The starting design was a 64-residue minibinder set against a bacterial DUF4440 domain-containing protein.

Target sequence: MQQTDLAPDRTQDIQTLEDLNRHYVRSAEQSDAAWYQEHLAEDFLSSHRDGSIVDRAGFLQRISGPYPGTNLQAVDVQIRLVGELALIHAGFRYKSLDGKWGSGRYTDIYARRQQRWLCVSAHFNRF

Starting binder sequence: MKLTKEQRKEAIAIIKQMEKDNGVNLKRADDLAIAVSADTFFELKGIYGELLTKEEFLELLLEA

The predicted pose of the binder on its target:
């Protein structure tokens, strides 16, 4: 979908957020907690299908363990800029250790803080 | 450098107990399984230290 380029900063923002989404997905598969330590806001919360809310510390704990799957891919990625917030809507697919494919969708919310995009909220729905 | 055969049996028993206690299959990458898998990895890491790598843990999950 072609978005009208509002300004050079908005074009750069979209490119930055595309890069952030790619690293988010790769870092999950690689259990790269360091990336999340740099890009999750201190007030980050994640909502999960089981009804739980996980804070930054809890999320870092989960992602620091070995990811029990492969081929983690974001699909159908849509990035929306809303003032100083950005929303990333995406589907994802993955192959579990037992060889079965799984999928889901996520919405991540980034806020611009001190001239950086930090993830402040995530919502995962694994099907 | 690697877990002994006896240590592997101990680790697998713990994995199976965690699966039973939480009602999960740790070979699946759903939200609950990921959370329980991370908890299990860090528990086993506390027992075996440097002998347990992430790669060895994933092999144990497949074996269990």
């Amino acid at each position: 979908m072609q978005q009208t380029d509002l300004a050079p900063d908005r074009t750069q923002d979209i490119q930055t957020l595309e890069d952030l989404n790619r690293h988010y997905v790769r870092s999950a598969e690689q259990s790269d907690a360091a990336w999340y330590q740099e890009h999750l806001a201190e007030d980050f919360l994640s909502s999960h299908r089981d009804g739980s809310i996980v804070d930054r510390a809890g999320f870092l704990q989960r992602i620091s363990g070995p990811y029990p799957g492969t081929n983690l891919q974001a699909v159908d990625v849509q990035i929306r800029l809303v003032g100083e917030l950005a929303l990333i809507h995406a589907g994802f697919r993955y192959k579990s250790l037992d060889g079965k494919w799984g999928s889901g969708r996520y919405t991540d919310i980034y806020a611009r803080r001190q001239q950086r995009w930090l993830c402040v909220s995530a919502h995962f729905n694994r099907f | 450098m690697k877990l002994t055969k006896e240590q592997r049996k101990e680790a697998i028993a713990i994995i199976k107990q965690m699966e039973k206690d939480n009602g999960v299959n740790l070979k699946r990458a759903d939200d609950l399984a990921i959370a329980v898998s991370a908890d299990t990895f860090f528990e086993l890491k506390g027992i075996y230290g440097e002998l347990l790598t992430k790669e060895e843990f994933l092999e144990l999950l497949l074996e269990a």

No experiments were involved: the structures were computed, and each mutation's effect was inferred from a prediction of the interface.

The binder's loop, Lys27 to Ala29, lay against target Tyr67, Pro68, Tyr94 and Ser96 to Asp98. Its second helix ran from target Arg126 past Arg62 to Pro66, and its third helix rested on target Pro66 and Leu97. Each mutant was made from the template, the best design so far.

## Mutant 1: Asp39Ala

Binder Asp39, in the second helix, only grazed target Gln61. Asp39Ala yielded a binder predicted to grip the target far less firmly than the template, and it was dropped.

The mutant had no reliable placement on the target. So faint a contact does not explain the loss, although the negative charge may have suited a surface bearing several arginines.

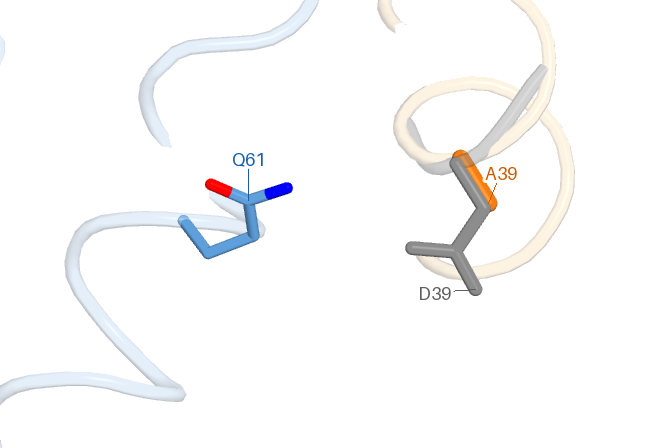
Asp39Ala, laid onto the earlier design's pose near target Gln61, with the old side chain gray, the new one orange and target residues blue. Each close-up shows one of several predicted models, with close polar atoms joined by dashes; the discussion ignores those that don't recur across predictions.

## Mutant 2: Ala38Gln

Binder Ala38, also in the second helix, packed against target Arg62. Ala38Gln left a much weaker binder in the prediction and was discarded.

Again, no trustworthy pose emerged. Alanine lets a helix lie close to its partner, and there was probably no room for glutamine's longer, polar side chain.

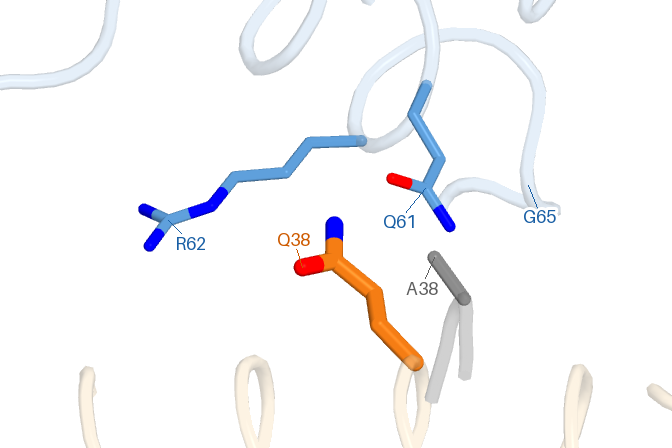
Ala38Gln with target Gln61, Arg62 and Gly65.

## Mutant 3: Phe41Trp

Binder Phe41, further along that helix, rested on target Pro66. Phe41Trp rendered the binder stickier toward the target, as modelled, and this mutant became the template.

Trp41 kept the Pro66 contact and also covered target Gly65, which binder Phe42 ceased to touch. Aromatic rings stack well on proline, and glycine leaves its backbone exposed, so the broader indole probably fitted this stretch better.

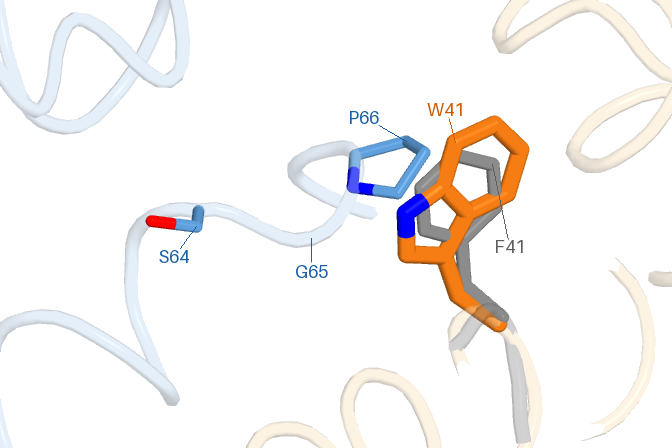
Phe41Trp with target Ser64, Gly65 and Pro66.

## Mutant 4: Ala35Val

Binder Ala35 sat one helical turn from Ala38, also against target Arg62. Ala35Val likely made the binder looser than the template, according to the prediction, so alanine stayed.

Val35 still touched Arg62, but binder Ile34 lost the contact it had with that arginine in the template. The extra bulk may have disturbed a close fit.

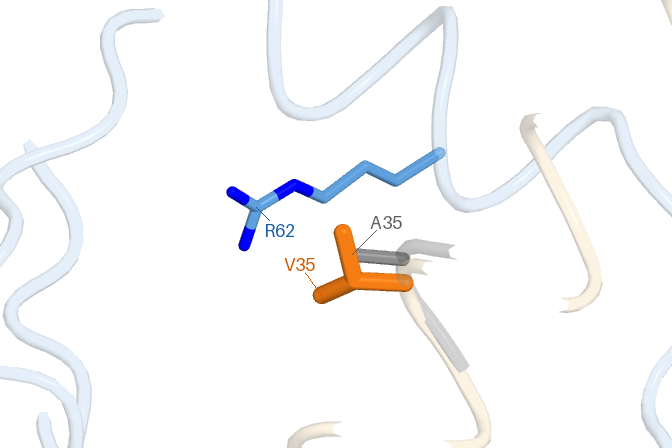
Ala35Val with target Arg62.

## Mutant 5: Ser37Met

Binder Ser37, in the second helix, lightly brushed target Pro66 and Pro68. Ser37Met gave a binder expected to hold the target much less firmly, and it was set aside.

Met37 packed on Pro68, binder Lys27 gained contact with target Leu97, and binder Lys54 hydrogen-bonded to the backbone of target Ser64. These gains do not explain the result; added contacts need not mean a better fit.

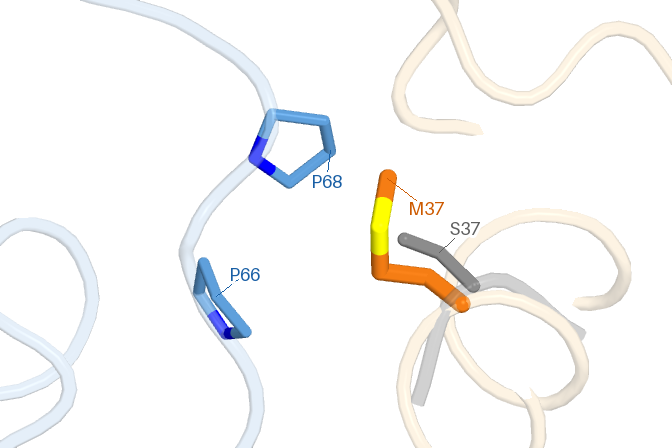
Ser37Met with target Pro66 and Pro68.

## Mutant 6: Asp31Glu

In the second helix, binder Asp31 packed against target His48 and Arg126, formed a salt bridge with Arg126 and hydrogen-bonded to the backbone of Arg49. Asp31Glu left a weaker predicted binder and was not kept.

Glu31 retained the packing and hydrogen-bonded to His48, but its salt bridge moved to target Arg62 and the Arg49 bond disappeared. With the charge unchanged, the extra methylene probably carried the carboxylate past its best position.

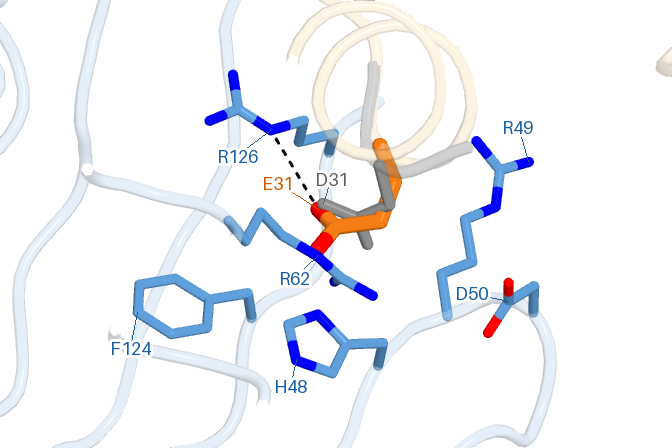
Asp31Glu with target His48, Arg49, Asp50, Arg62, Phe124 and Arg126.

## Mutant 7: Ala35Leu

Binder Ala35, lying against target Arg62, was next replaced by leucine. Ala35Leu made the modelled binder less sticky, and the template stood.

Like valine, leucine touched Arg62 while binder Ile34 lost hold of it. Two differently shaped hydrophobic residues had the same effect, suggesting that size was the problem.

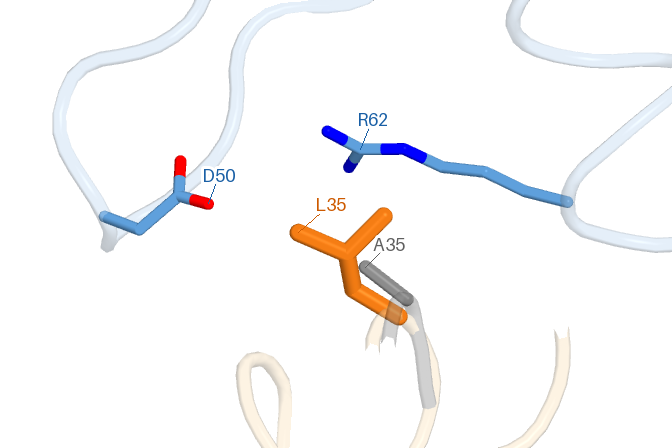
Ala35Leu with target Asp50 and Arg62.

## Mutant 8: Ala29Trp

In the binder's loop, Ala29 packed against target Tyr67, Pro68 and Tyr94, while its backbone hydrogen-bonded to Ser96 and Arg126. Ala29Trp was predicted to make the binder looser, and it was dropped.

Trp29 packed on Tyr67 and Pro68 and hydrogen-bonded to the Pro68 backbone, while its own backbone now bonded to Tyr94 instead. Packing was lost between binder Asp31 and target Arg126, and between binder Ile34 and target Pro68. The rigid ring may have fitted only by displacing its neighbours.

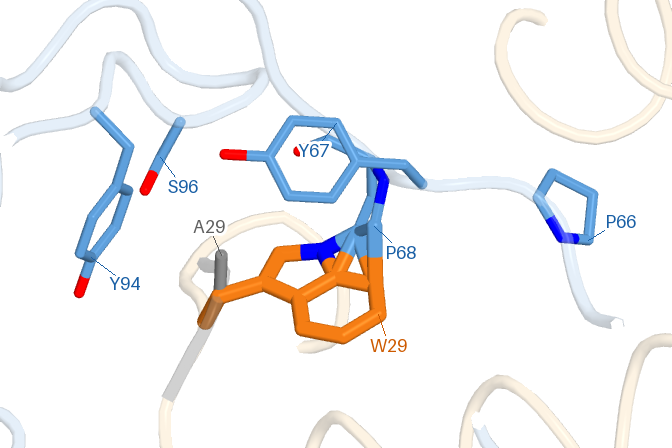
Ala29Trp with target Pro66, Tyr67, Pro68, Tyr94 and Ser96.

## Mutant 9: Asp31Lys

Binder Asp31 lay against target His48, bonded to the Arg49 backbone and paired with Arg126. Asp31Lys yielded a binder with a far weaker predicted grip and was discarded.

No dependable pose was found. Lysine is both longer and positive, and was probably repelled by the nearby arginines. That would explain why it fared worse than glutamate, which changed only the length.

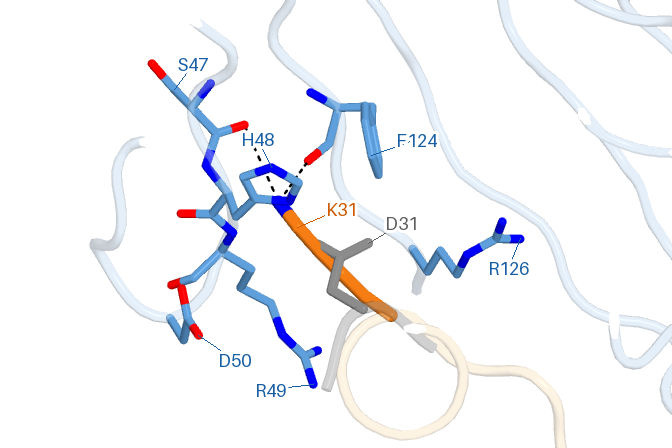
Asp31Lys with target Ser47, His48, Arg49, Asp50, Phe124 and Arg126.

## Mutant 10: Lys54Asn

Binder Lys54, in the third helix, leaned on target Pro66. Lys54Asn left a binder predicted to be about as good as the template, which was retained.

Asn54 also packed on Pro66, so this contact apparently needed neither length nor charge. Binder Arg28 stopped touching target Lys100, at no evident cost.

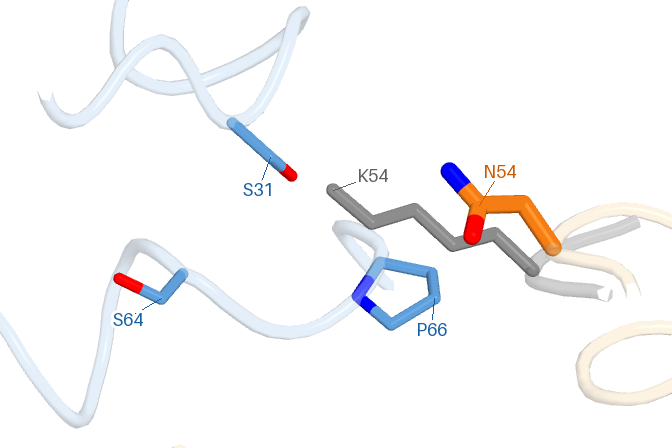
Lys54Asn with target Ser31, Ser64 and Pro66.

## Mutant 11: Lys27Gln

Binder Lys27, in the loop, made backbone-to-backbone hydrogen bonds with target Leu97 and Asp98 and packed against Asp98. Lys27Gln rendered the binder less sticky in the model, so lysine stayed.

Gln27 preserved all these contacts, so they do not account for the decline. A general attraction between the lysine and the acidic Asp98 is one possibility.

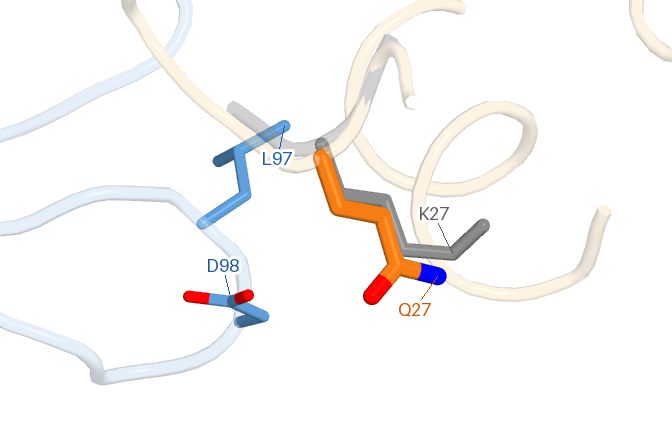
Lys27Gln with target Leu97 and Asp98.

## Mutant 12: Arg28Asn

Next in the loop, binder Arg28 packed on target Ser96 and Lys100 and formed a salt bridge with Asp98. With Arg28Asn, predicted binding was neither appreciably tighter nor looser, and the template was unchanged.

Asn28 merely skimmed Ser96, while binder Lys27 gained contact with target Leu97. The salt bridge seemed dispensable, perhaps because water competes for such pairs, or because the new packing compensated.

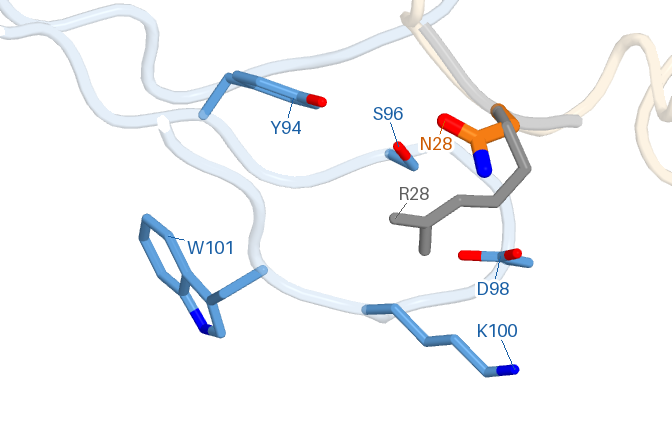
Arg28Asn with target Tyr94, Ser96, Asp98, Lys100 and Trp101.

## Mutant 13: Leu62Tyr

Binder Leu62, in the third helix, packed against target Leu97. Leu62Tyr yielded a binder expected to grip about as firmly as the template, and it was not adopted.

Tyr62 scarcely reached Leu97, and binder Arg28 lost contact with target Lys100. The packing at position 62 therefore probably contributed little.

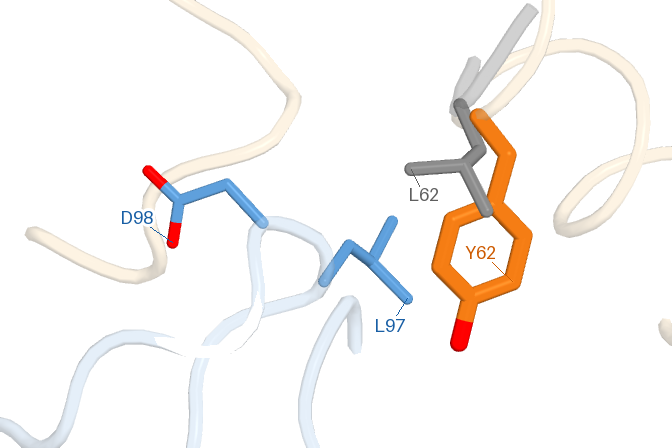
Leu62Tyr with target Leu97 and Asp98.

## Mutant 14: Ala29Gln

Binder Ala29 nestled among target Tyr67, Pro68 and Tyr94, its backbone bonded to Ser96 and Arg126. Ala29Gln left a stronger predicted binder, which became the template and carried Trp41 forward.

Gln29 packed against both tyrosines and hydrogen-bonded to Tyr67 and the Pro68 backbone, although alanine's backbone bonds were gone. Binder Arg28 gained packing on target Asp98, and binder Leu58 on target Leu97, while binder Asp31 lost its packing on target Arg126. Unlike tryptophan, the slender, flexible glutamine could apparently reach polar partners here without pushing binder Ile34 off Pro68.

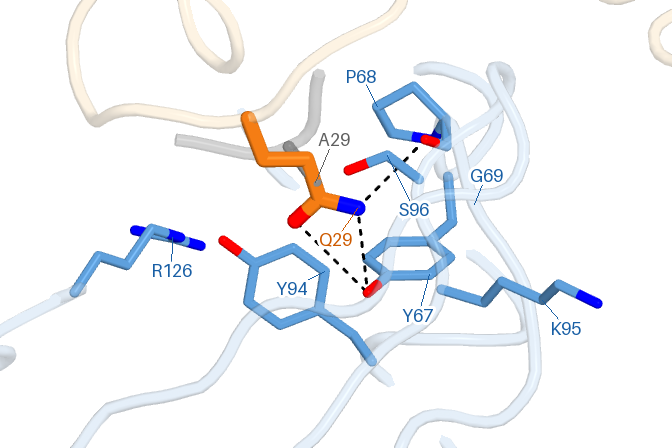
Ala29Gln with target Tyr67, Pro68, Gly69, Tyr94, Lys95, Ser96 and Arg126.

## Mutant 15: Leu61Arg

Binder Leu61, in the third helix, lay against target Leu97. Leu61Arg made the binder much less sticky by prediction, and it was set aside.

Arg61 touched target Leu97 and Pro68, and binder Gln29 and Ile34 gained contacts with target Arg126. However, binder Lys27 lost its backbone bonds to target Leu97 and Asp98, and binder Arg28 lost its packing on Asp98 and sat near the like-charged target Lys100. A long, charged residue at this hydrophobic contact probably dislodged the binder's loop.

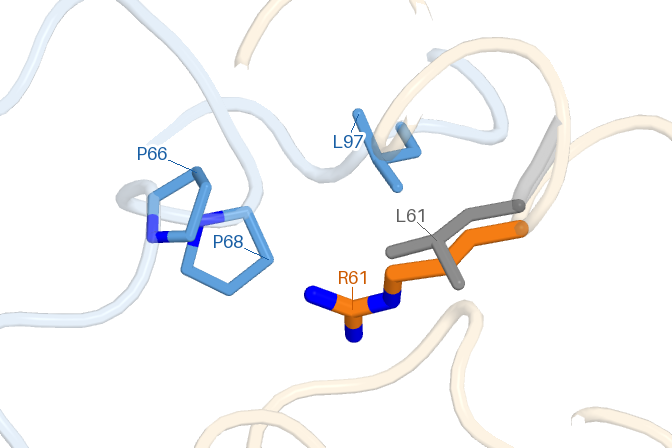
Leu61Arg with target Pro66, Pro68 and Leu97.

## Mutant 16: Ile34Leu

Binder Ile34, in the second helix, packed on target Pro68. Ile34Leu likely made the binder tighter, according to the model, and it was kept.

Leu34 touched both Pro68 and target Arg126, while binder Leu58 shifted from target Leu97 to Pro68. Leucine has the same volume as isoleucine but branches further from the backbone, which probably let it span both partners.

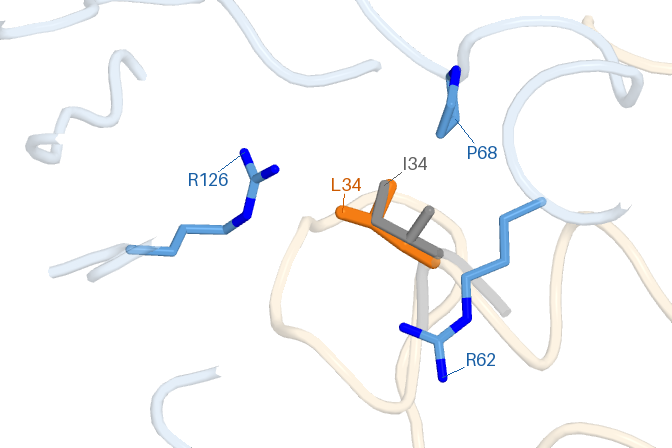
Ile34Leu with target Arg62, Pro68 and Arg126.

## What the predictions favored

The best design combined Phe41Trp, Ala29Gln and Ile34Leu. It was predicted to bind far better than the starting design, with a confidently modelled interface.

Final binder sequence: MKLTKEQRKEAIAIIKQMEKDNGVNLKRQDDLALAVSADTWFELKGIYGELLTKEEFLELLLEA

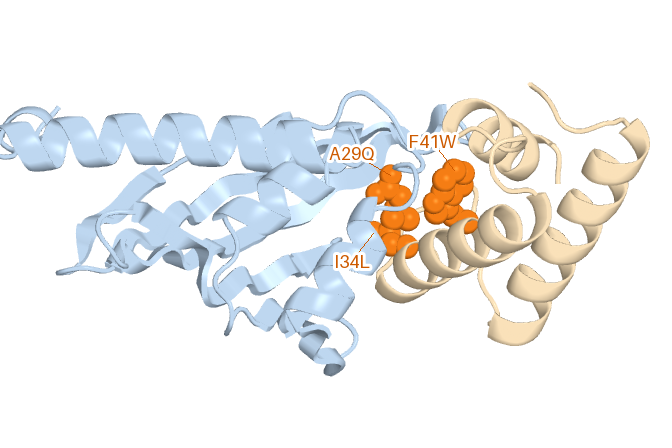
The whole final complex, with the target pale blue, the binder pale orange and the side chains that differ from the start as orange spheres.

The predictions favored covering the target's Gly65 to Pro68 loop with well-matched shapes: a broad aromatic at binder position 41, leucine at 34, and a slender hydrogen-bonding side chain at 29, between target Tyr67 and Tyr94. Binder Phe57 and Leu58 added hydrophobic packing on the prolines.

Against target Arg62, binder positions 35 and 38 did best as alanine. Position 31, near target His48 and the Arg49 backbone, favored the short, acidic aspartate. At target Leu97 and Asp98, the predictions favored leucine at binder position 61 and lysine at 27, with its backbone hydrogen bonds intact. Binder Ser37 and Asp39 were worth keeping despite their faint contacts, whereas positions 28, 54 and 62 each tolerated the one substitution tried.

The changes to avoid, on these predictions, were added bulk at binder positions 35, 37 and 38, a large ring at 29, loss of the charge at 27 or 39, a longer side chain at 31, and a positive charge at 31 or 61.